Designing a minibinder against ribosome-binding factor A

The target is ribosome-binding factor A from Chlorobium limicola, a bacterial protein that helps the small ribosomal subunit mature. The site combines an exposed face of its beta sheet with a neighbouring loop and helix.

Target sequence: MSIRTEKVASLLQQELGAILEKELPRSSALSTVVDVKVTADLGIARIYVSVIGTEEQRTAIMAWLHDETKYLRKLLSAKIRHHFRRIPEIEFFEDRIYERASRIEQLLREVRKAPEQHD

Starting binder, a helical protein of 94 residues: SRERDRRKLRELAAEYLRGFEEERDEVRESGGGSDEERERLRQIAREAVDELERYASYSPQIRRFLRQLRRHVDEHFDIEIVVNAYEHILRHAQ

Predicted structure:
Amino acid sequence: MSIRTEKVASLLQQELGAILEKELPRSSALSTVVDVKVTADLGIARIYVSVIGTEEQRTAIMAWLHDETKYLRKLLSAKIRHHFRRIPEIEFFEDRIYERASRIEQLLREVRKAPEQHD
Amino acid sequence: SRERDRRKLRELAAEYLRGFEEERDEVRESGGGSDEERERLRQIAREAVDELERYASYSPQIRRFLRQLRRHVDEHFDIEIVVNAYEHILRHAQ
Repeated sequence: MSIRTEKVASLLQQELGAILEKELPRSSALSTVVDVKVTADLGIARIYVSVIGTEEQRTAIMAWLHDETKYLRKLLSAKIRHHFRRIPEIEFFEDRIYERASRIEQLLREVRKAPEQHD
Repeated sequence: SRERDRRKLRELAAEYLRGFEEERDEVRESGGGSDEERERLRQIAREAVDELERYASYSPQIRRFLRQLRRHVDEHFDIEIVVNAYEHILRHAQ
């Protein structure tokens, strides 16, 4: 991903994070934008959302995001149109934790084996 | 100091994760705790969020996540969600 697309992806992640914090229906589940990937022509931004909750909560939150995509894009456009002539279309995807279970175990082992570093 | 804050955040998150995993396992074994124990764990979780927040300025994403976690602790407090939340922090505090 180029420096330009990385800067765009970072901006989108920041602004969508703020938008979702305000707009997402209140829930006991935790939801966050964990990654944004933008196509090279800046036409599509793929938004990856992690949901910590029950499977029912995960399904409901992802359905809400899909149903509200046009509205959320409108809010995003209002926040960033000064940076772009045309903003990307957005698509929401769930970041599935079960596909990363072995990665989490690896990270925990790394932390537990690396003693604390002192300044 | 961004790197120092990231290391401190990861260290604290790992330490709290170990503690919350033990509490989760105890809750699973006992079929749930008393209201007093739940409130004790809630206070510990609240303090943990406060401490992590001191080192989260380098990442707006982690700060937003910690706000959600604080709200969950205050309004719901589910030890299974709290454990999963700390795993999330470690994964994304790199």

The binder begins with its third and fourth helices on the site. Its Phe65, Leu69, Ile81, Asn84, His88 and His92 cover a largely nonpolar patch formed by target Leu30, Thr32, Val34 and Ile52. Alongside, binder Gln68 and His72 hydrogen-bond to the target backbone, while binder Arg67 and Glu75 form salt bridges with target Glu21 and Arg26, respectively.

Every structure here is a computer model, and every effect on binding is predicted from such models, not measured. Each round makes substitutions in the working design, meaning the best binder so far, and is judged against it. Substituted residues always belong to the binder.

1. His72→Thr leaves predicted binding essentially unchanged. On helix 3, histidine hydrogen-bonds to the backbone of target Ser28. Threonine keeps that bond and also rests against the serine, so a smaller polar side chain seems able to do the same job. The starting binder remains the working design.

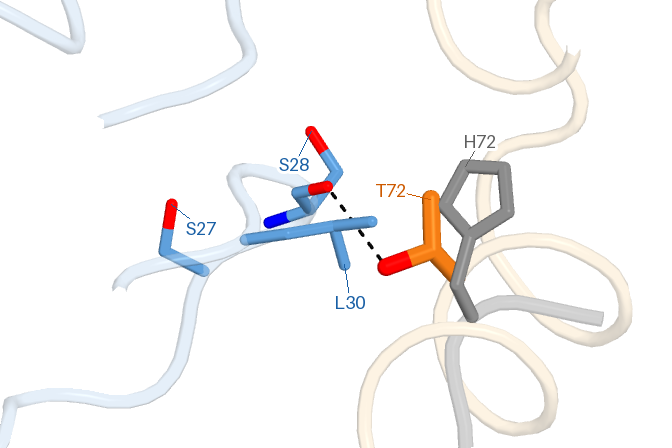
His72→Thr near target Ser28 and Leu30, with the old side chain in gray, the new one in orange and target residues in blue. These views use one predicted model apiece and draw its polar contacts as dashes; the discussion ignores those that don't recur across predictions.

2. Predicted affinity following His88→Phe turns out higher. On helix 4, histidine touches target Ile52, whereas phenylalanine spreads across Thr32, Val34 and Ile52. These beta-branched residues present a carbon-rich surface, which probably suits the larger, nonpolar ring. Binder Gln61 also gains a hydrogen bond to the backbone of target Val33. Phe88 is carried forward.

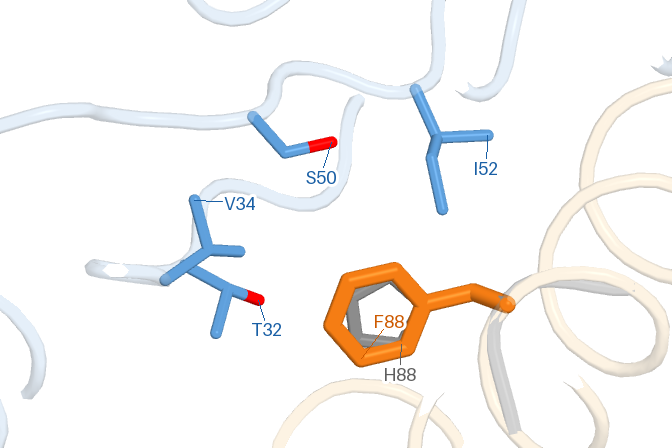
His88→Phe near target Thr32, Val34 and Ile52, with the old binder laid onto the new pose.

3. Engineered into the working design, His72→Ser/Phe88→His/His92→Phe loosens modelled binding. Ser72 and Phe92 keep their predecessors' contacts with target Ser28 and Val34. His88 gains a hydrogen bond to target Tyr98 but gives up Val34. Reversing the previous round is the likeliest cause, though three simultaneous changes leave that uncertain. None is kept.

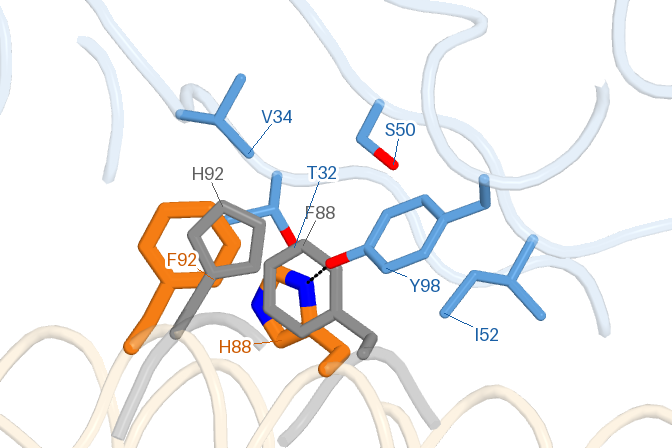
Phe88→His and His92→Phe with target Thr32, Val34, Ile52 and Tyr98.

4. In silico, the affinity of the Arg64→Asn/Gln68→Tyr/His76→Ser variant declines sharply. Beforehand, these helix 3 residues span the site: Arg64 lies on target Gly17 and Glu21, Gln68 touches target Leu30 and bonds to the Ser31 backbone, and His76 meets target Ser28. The variant cannot be placed reliably on the target, so there are no new contacts to interpret. Disturbing three supports at once may be too much, and the set is dropped.

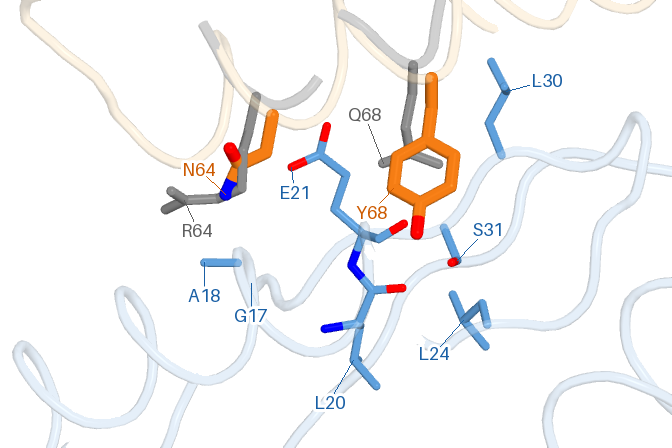
Arg64→Asn and Gln68→Tyr with target Gly17, Glu21, Leu30 and Ser31.

5. The binder is changed by Ile81→Asn, and what follows is a predicted impairment. Isoleucine on helix 4 sits against target Leu30 and Gly53. Asparagine touches target Ile52 instead, while binder Phe88 loses its contact with that residue. An amide is costly to remove from water, which plausibly makes it a poor match for this nonpolar spot. Ile81 stays.

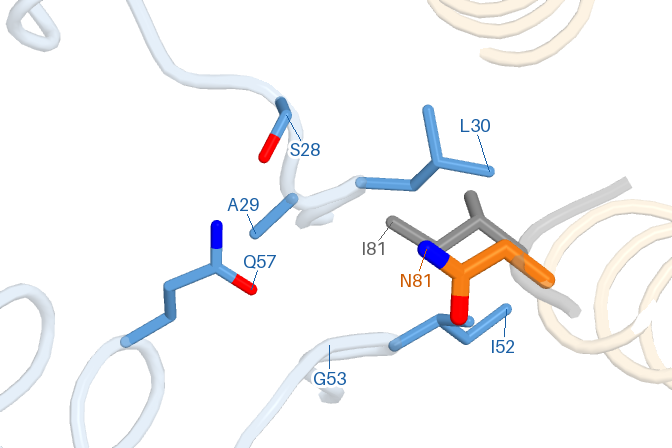
Ile81→Asn beside target Leu30, Ile52 and Gly53.

6. Computed affinity after Glu3→Arg/Ser30→Glu stands about level with that of the working design. Neither helix 1 position holds a lasting contact with the target, before or after, which probably explains why the altered charges matter little. Contacts appearing elsewhere, including those to target Gln14, bring no clear benefit. The pair is not adopted.

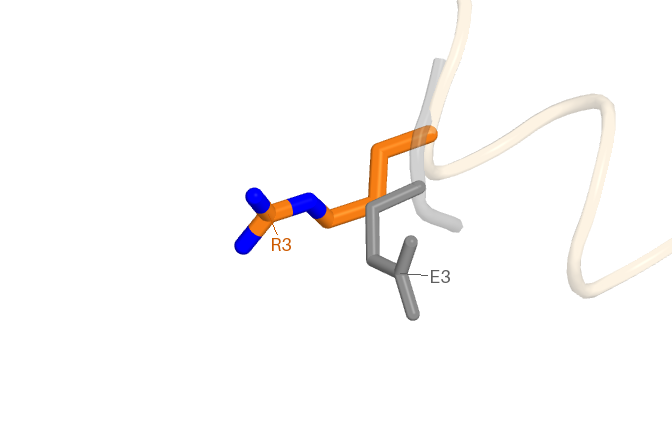
Glu3→Arg, with no target residue near enough to be drawn.

7. Glu75→Gln/Glu87→Ser/Phe88→Val is predicted to strengthen binding. On helix 4, Glu87 lies near target Glu105, another negative charge; serine removes that pairing and settles against target Tyr98. Meanwhile, Gln75 on helix 3 gives up the salt bridge to target Arg26, and Val88 retains target Ile52 but not Thr32 or Val34. Binder Phe65 and Ile81 pick up contacts with target Thr32 and Ile52, respectively. Relief of repulsion may outweigh the losses, but no substitution can be credited alone. All three are carried forward.

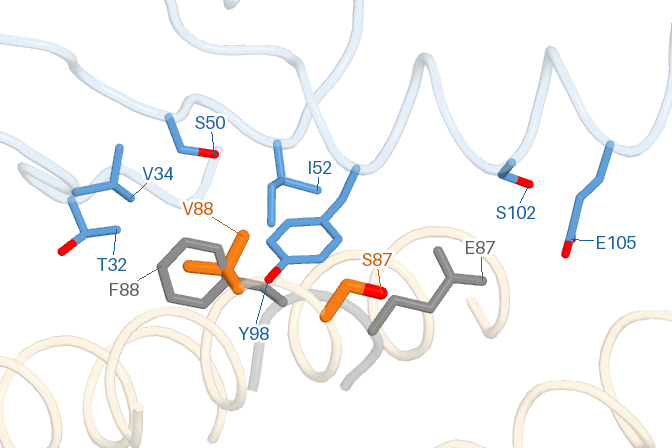
Glu87→Ser and Phe88→Val with target Val34, Ile52, Tyr98 and Glu105.

8. Modelled affinity following Leu69→Trp/His72→Thr/His92→Tyr turns out much lower. On helix 3, Trp69 meets target Leu30 just as leucine does, and position 72 makes only glancing contact either way. On helix 4, Tyr92 keeps a hydrogen bond to target Thr32 and adds one to the Val33 backbone. However, binder Gln68 loses its bond to the backbone of target Ser31. The bulkier rings may disturb how the helices sit, and the set is discarded.

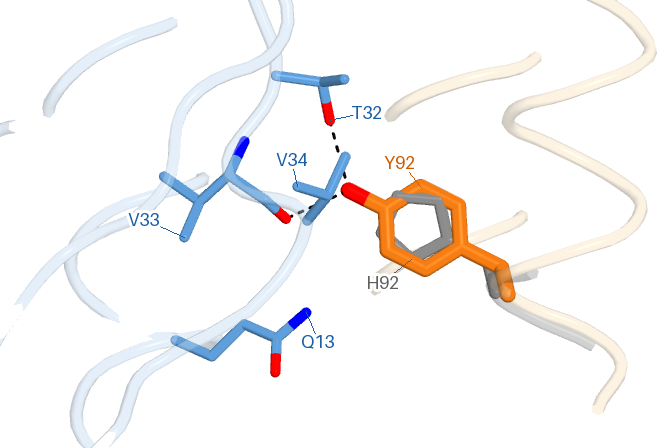
His92→Tyr near target Thr32, Val33 and Val34.

9. Built into the working design, Arg67→Leu/Ile81→Met/Asn84→Phe greatly loosens predicted binding. Leucine cannot replace the salt bridge from Arg67 to target Glu21. Ile81 and Asn84 both rest on target Ile52, where a longer chain and a large ring may fit badly. No trustworthy bound arrangement emerges for the variant, so these explanations remain conjecture. The working design is unchanged.

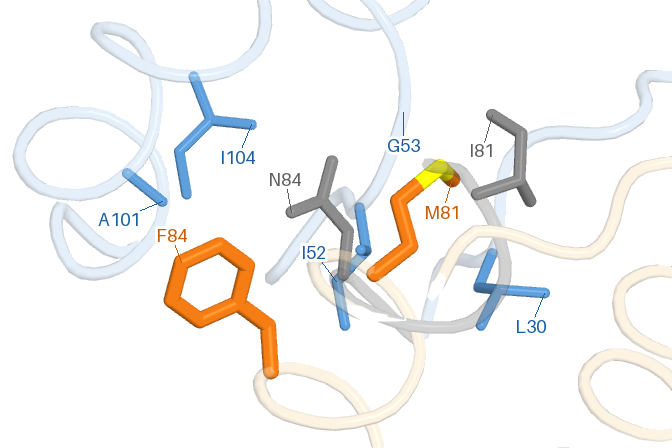
Ile81→Met and Asn84→Phe with target Leu30, Ile52, Gly53 and Ile104.

10. In silico, the affinity of the Gln61→Met/Val88→Phe/Arg91→Ile variant improves over the working design. On helix 3, Gln61 only grazes target Gln13, whereas methionine lies on Thr32 and Val34. Phe88 extends beyond target Ile52 to Thr32, Val34 and Ser50. On helix 4, position 91 trades contact with target Val34 and a salt bridge to Asp95 for packing against Ile97, Arg103, Ile104 and Leu107. The binder also shifts, and its first helix meets Leu108 and Val111 on the target's C-terminal helix. Broader burial of nonpolar surface is a reasonable explanation for the joint gain. All three substitutions are kept.

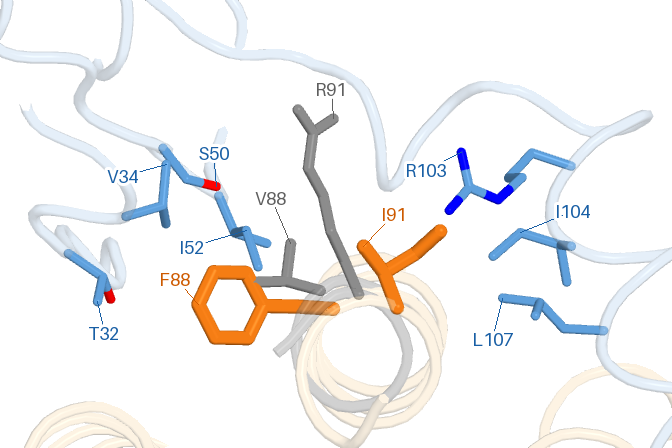
Val88→Phe and Arg91→Ile with target Val34, Ile52, Ile104 and Leu107, the old binder being laid onto the new pose.

11. The binder is changed by His72→Ser, with no net effect on computed binding. Serine preserves the hydrogen bond to the backbone of target Ser28, as threonine does in round 1. Other contacts come and go, but the histidine ring again appears dispensable. With no clear gain, His72 stays.

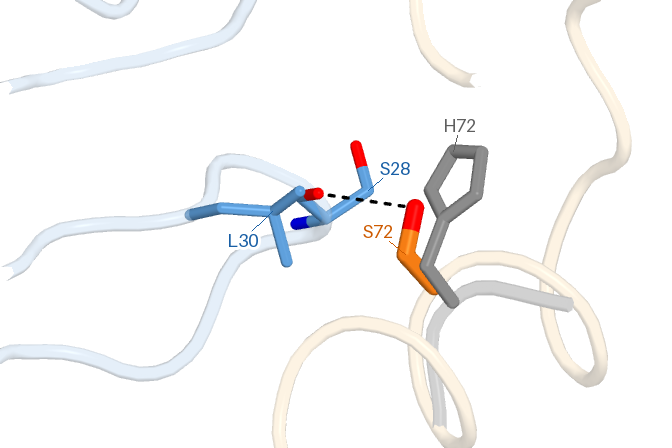
His72→Ser beside target Ser28 and Leu30.

12. Predicted affinity after Gln68→Tyr/His92→Val stands below that of the working design. Tyr68 leans on target Glu21, abandoning glutamine's contact with Leu30 and its bond to the Ser31 backbone. Val92 loses target Val34 and scarcely reaches Ile97. Either loss could matter, although this backbone bond also disappears in round 8, suggesting that it helps seat helix 3. Neither substitution is kept.

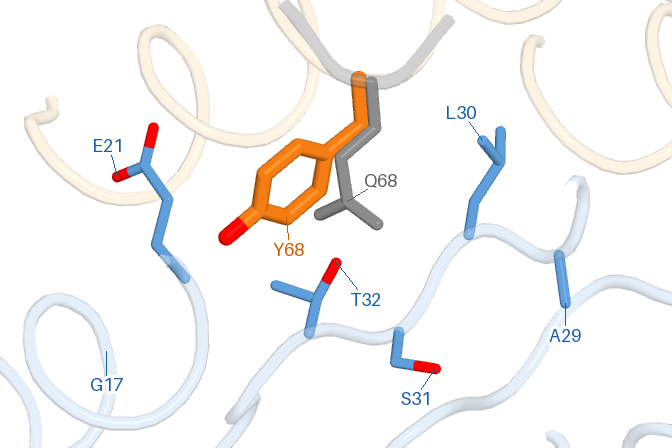
Gln68→Tyr with target Glu21, Leu30 and Ser31.

13. Phe88→His weakens modelled binding. Histidine still touches target Thr32 and Ile52 and adds Ile97, but it loses Val34 and Ser50. This single substitution mirrors round 2 and supports the inference that, other things being equal, a nonpolar ring suits the sheet better than a polar one. Phe88 remains.

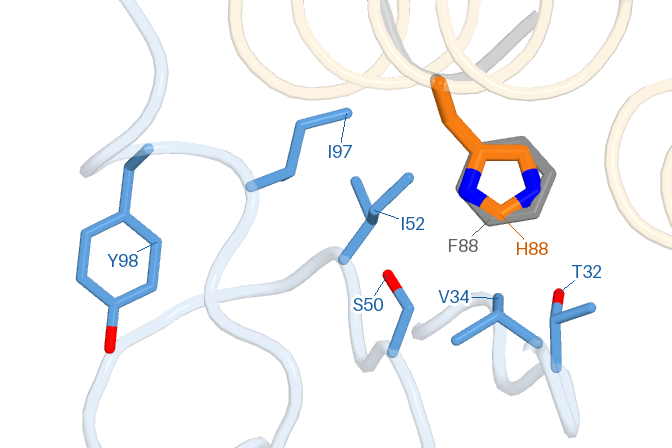
Phe88→His near target Thr32, Val34, Ser50 and Ile52.

14. Computed affinity following Ser87→Ile/Phe88→His turns out about the same. His88 again loses target Val34 and Ser50, while Ile87 touches target Tyr98 and Ile104, as serine does. Comparison with round 13 suggests that isoleucine offsets the cost of histidine, perhaps by burying more nonpolar surface against the same partners. The pair is not adopted.

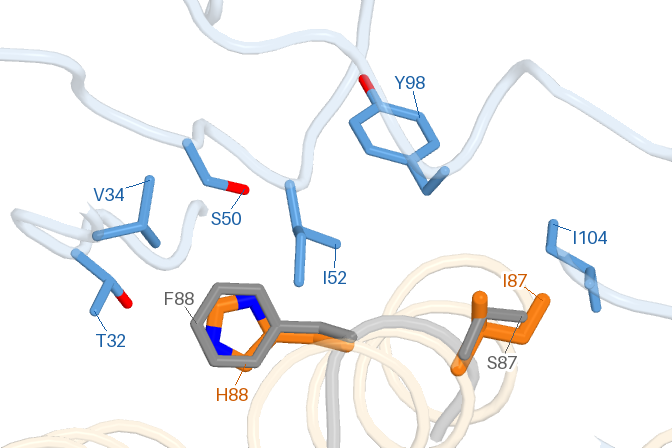
Ser87→Ile and Phe88→His with target Thr32, Ile52, Tyr98 and Ile104.

15. Introduced into the working design, Phe65→Gln/Asn84→Tyr/His92→Phe loosens predicted binding severely. On helix 3, Gln65 keeps target Leu30, loses Ile52 and hydrogen-bonds to Thr32. Tyr84 touches target Ile52 as well as Tyr98, and Phe92 stays on target Val34. Elsewhere, binder Arg18 lets go of target Leu108. These contacts do not readily explain so large a drop, though round 9 also puts a ring at position 84, hinting at crowding. The set is dropped.

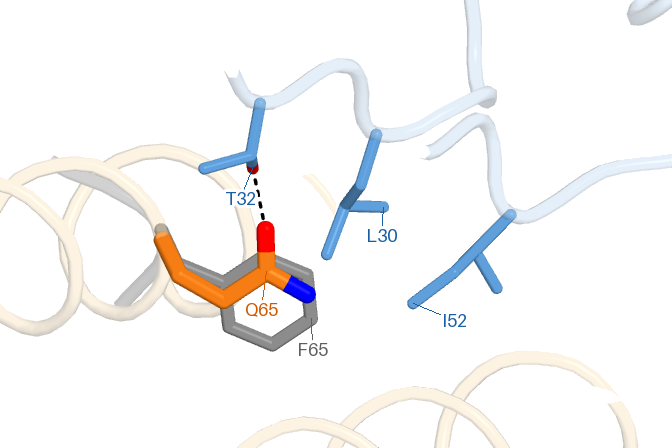
Phe65→Gln among target Leu30, Thr32 and Ile52.

16. In silico, the affinity of the Leu17→Tyr/Phe65→His variant improves. On helix 1, leucine touches target Leu108, while the larger tyrosine covers both Ile104 and Leu108, a helical turn apart. His65 only brushes target Leu30, Thr32 and Ile52, giving up phenylalanine's closer packing. Binder Ser87 gains a hydrogen bond to the backbone of target Tyr98, and binder Ile81 regains target Ile52. The wider reach of tyrosine may help, but neither substitution is tested alone. Both enter the working design.

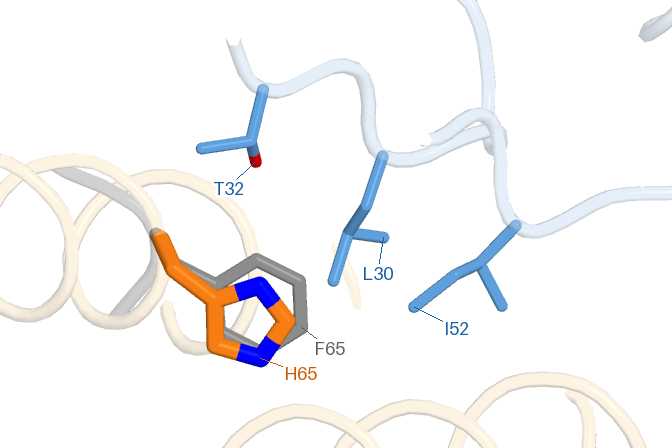
Phe65→His among target Leu30, Thr32 and Ile52.

17. The binder is changed by Tyr17→Met/Met61→Val/Arg64→Thr, and modelled binding suffers. Met17 retains target Ile104 and Leu108, but Val61 keeps only target Val34. Thr64 loses arginine's packing on target Gly17 and Ala18 and its salt bridge with Glu21. The short, branched side chains on helix 3 probably lack the necessary reach. None of the three is kept.

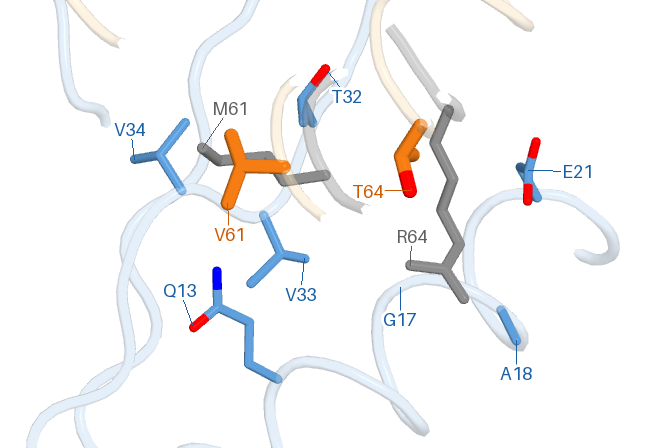
Met61→Val and Arg64→Thr with target Gly17, Ala18, Glu21, Thr32 and Val34.

18. Predicted affinity after Lys8→Gln/Arg18→Met/Phe88→Trp stands roughly level with that of the working design. On helix 1, position 8 has no lasting target contact, and Met18 keeps target Leu108 while removing a positive charge near target Arg112. Trp88 covers target Thr32, Val34 and Ile52, adds Tyr98 and hydrogen-bonds to Ser50, but binder Met61 loses target Thr32. The sheet seems to accommodate a larger ring without an evident reward, and the set is not adopted.

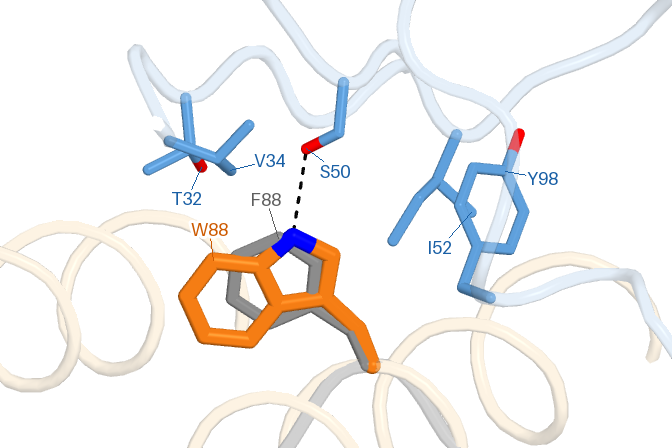
Phe88→Trp with target Thr32, Val34, Ser50, Ile52 and Tyr98.

The best design overall is the one from round 16, which differs from the start by Leu17→Tyr/Gln61→Met/Phe65→His/Glu75→Gln/Glu87→Ser/His88→Phe/Arg91→Ile. Its predicted binding is far better than the starting binder's, and its interface is modelled with confidence.

Final sequence: SRERDRRKLRELAAEYYRGFEEERDEVRESGGGSDEERERLRQIAREAVDELERYASYSPMIRRHLRQLRRHVDQHFDIEIVVNAYSFILIHAQ

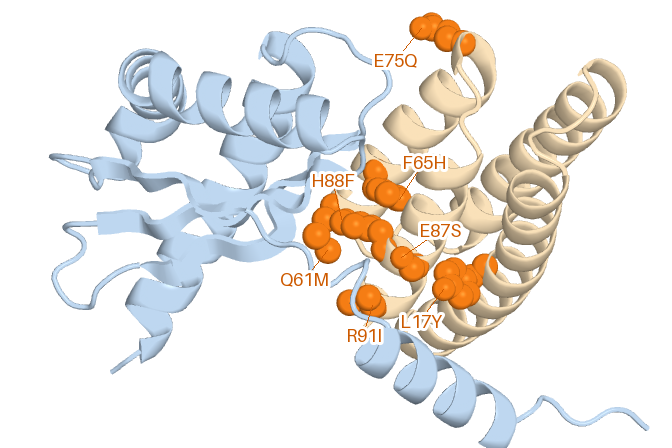
The whole final complex, with the target in pale blue, the binder in pale orange and side chains that differ from the start as orange spheres.

The predictions favor a binder that covers both the target's sheet face and its C-terminal helix. On the sheet, they favor a long nonpolar side chain such as methionine at binder position 61, isoleucine at 81 and a nonpolar residue at 88. Phenylalanine has the best support there, though valine, tryptophan and even histidine are tolerated alongside other changes. Against the C-terminal helix, the favored combination has binder Tyr17, Ile91 and an uncharged residue at 87, each introduced as part of a group.

Around these patches, the predictions favor keeping binder Arg64 and Arg67 opposite target Glu21, and binder Gln68 bonded to the backbone of target Ser31. Binder position 72 accepts histidine, serine or threonine. They disfavor asparagine at 81 and a lone change to histidine at 88. More tentatively, because the evidence comes from combined substitutions, they disfavor short side chains at binder positions 61 and 64, large rings at 68, 69 and 84, and a negative charge facing target Glu105.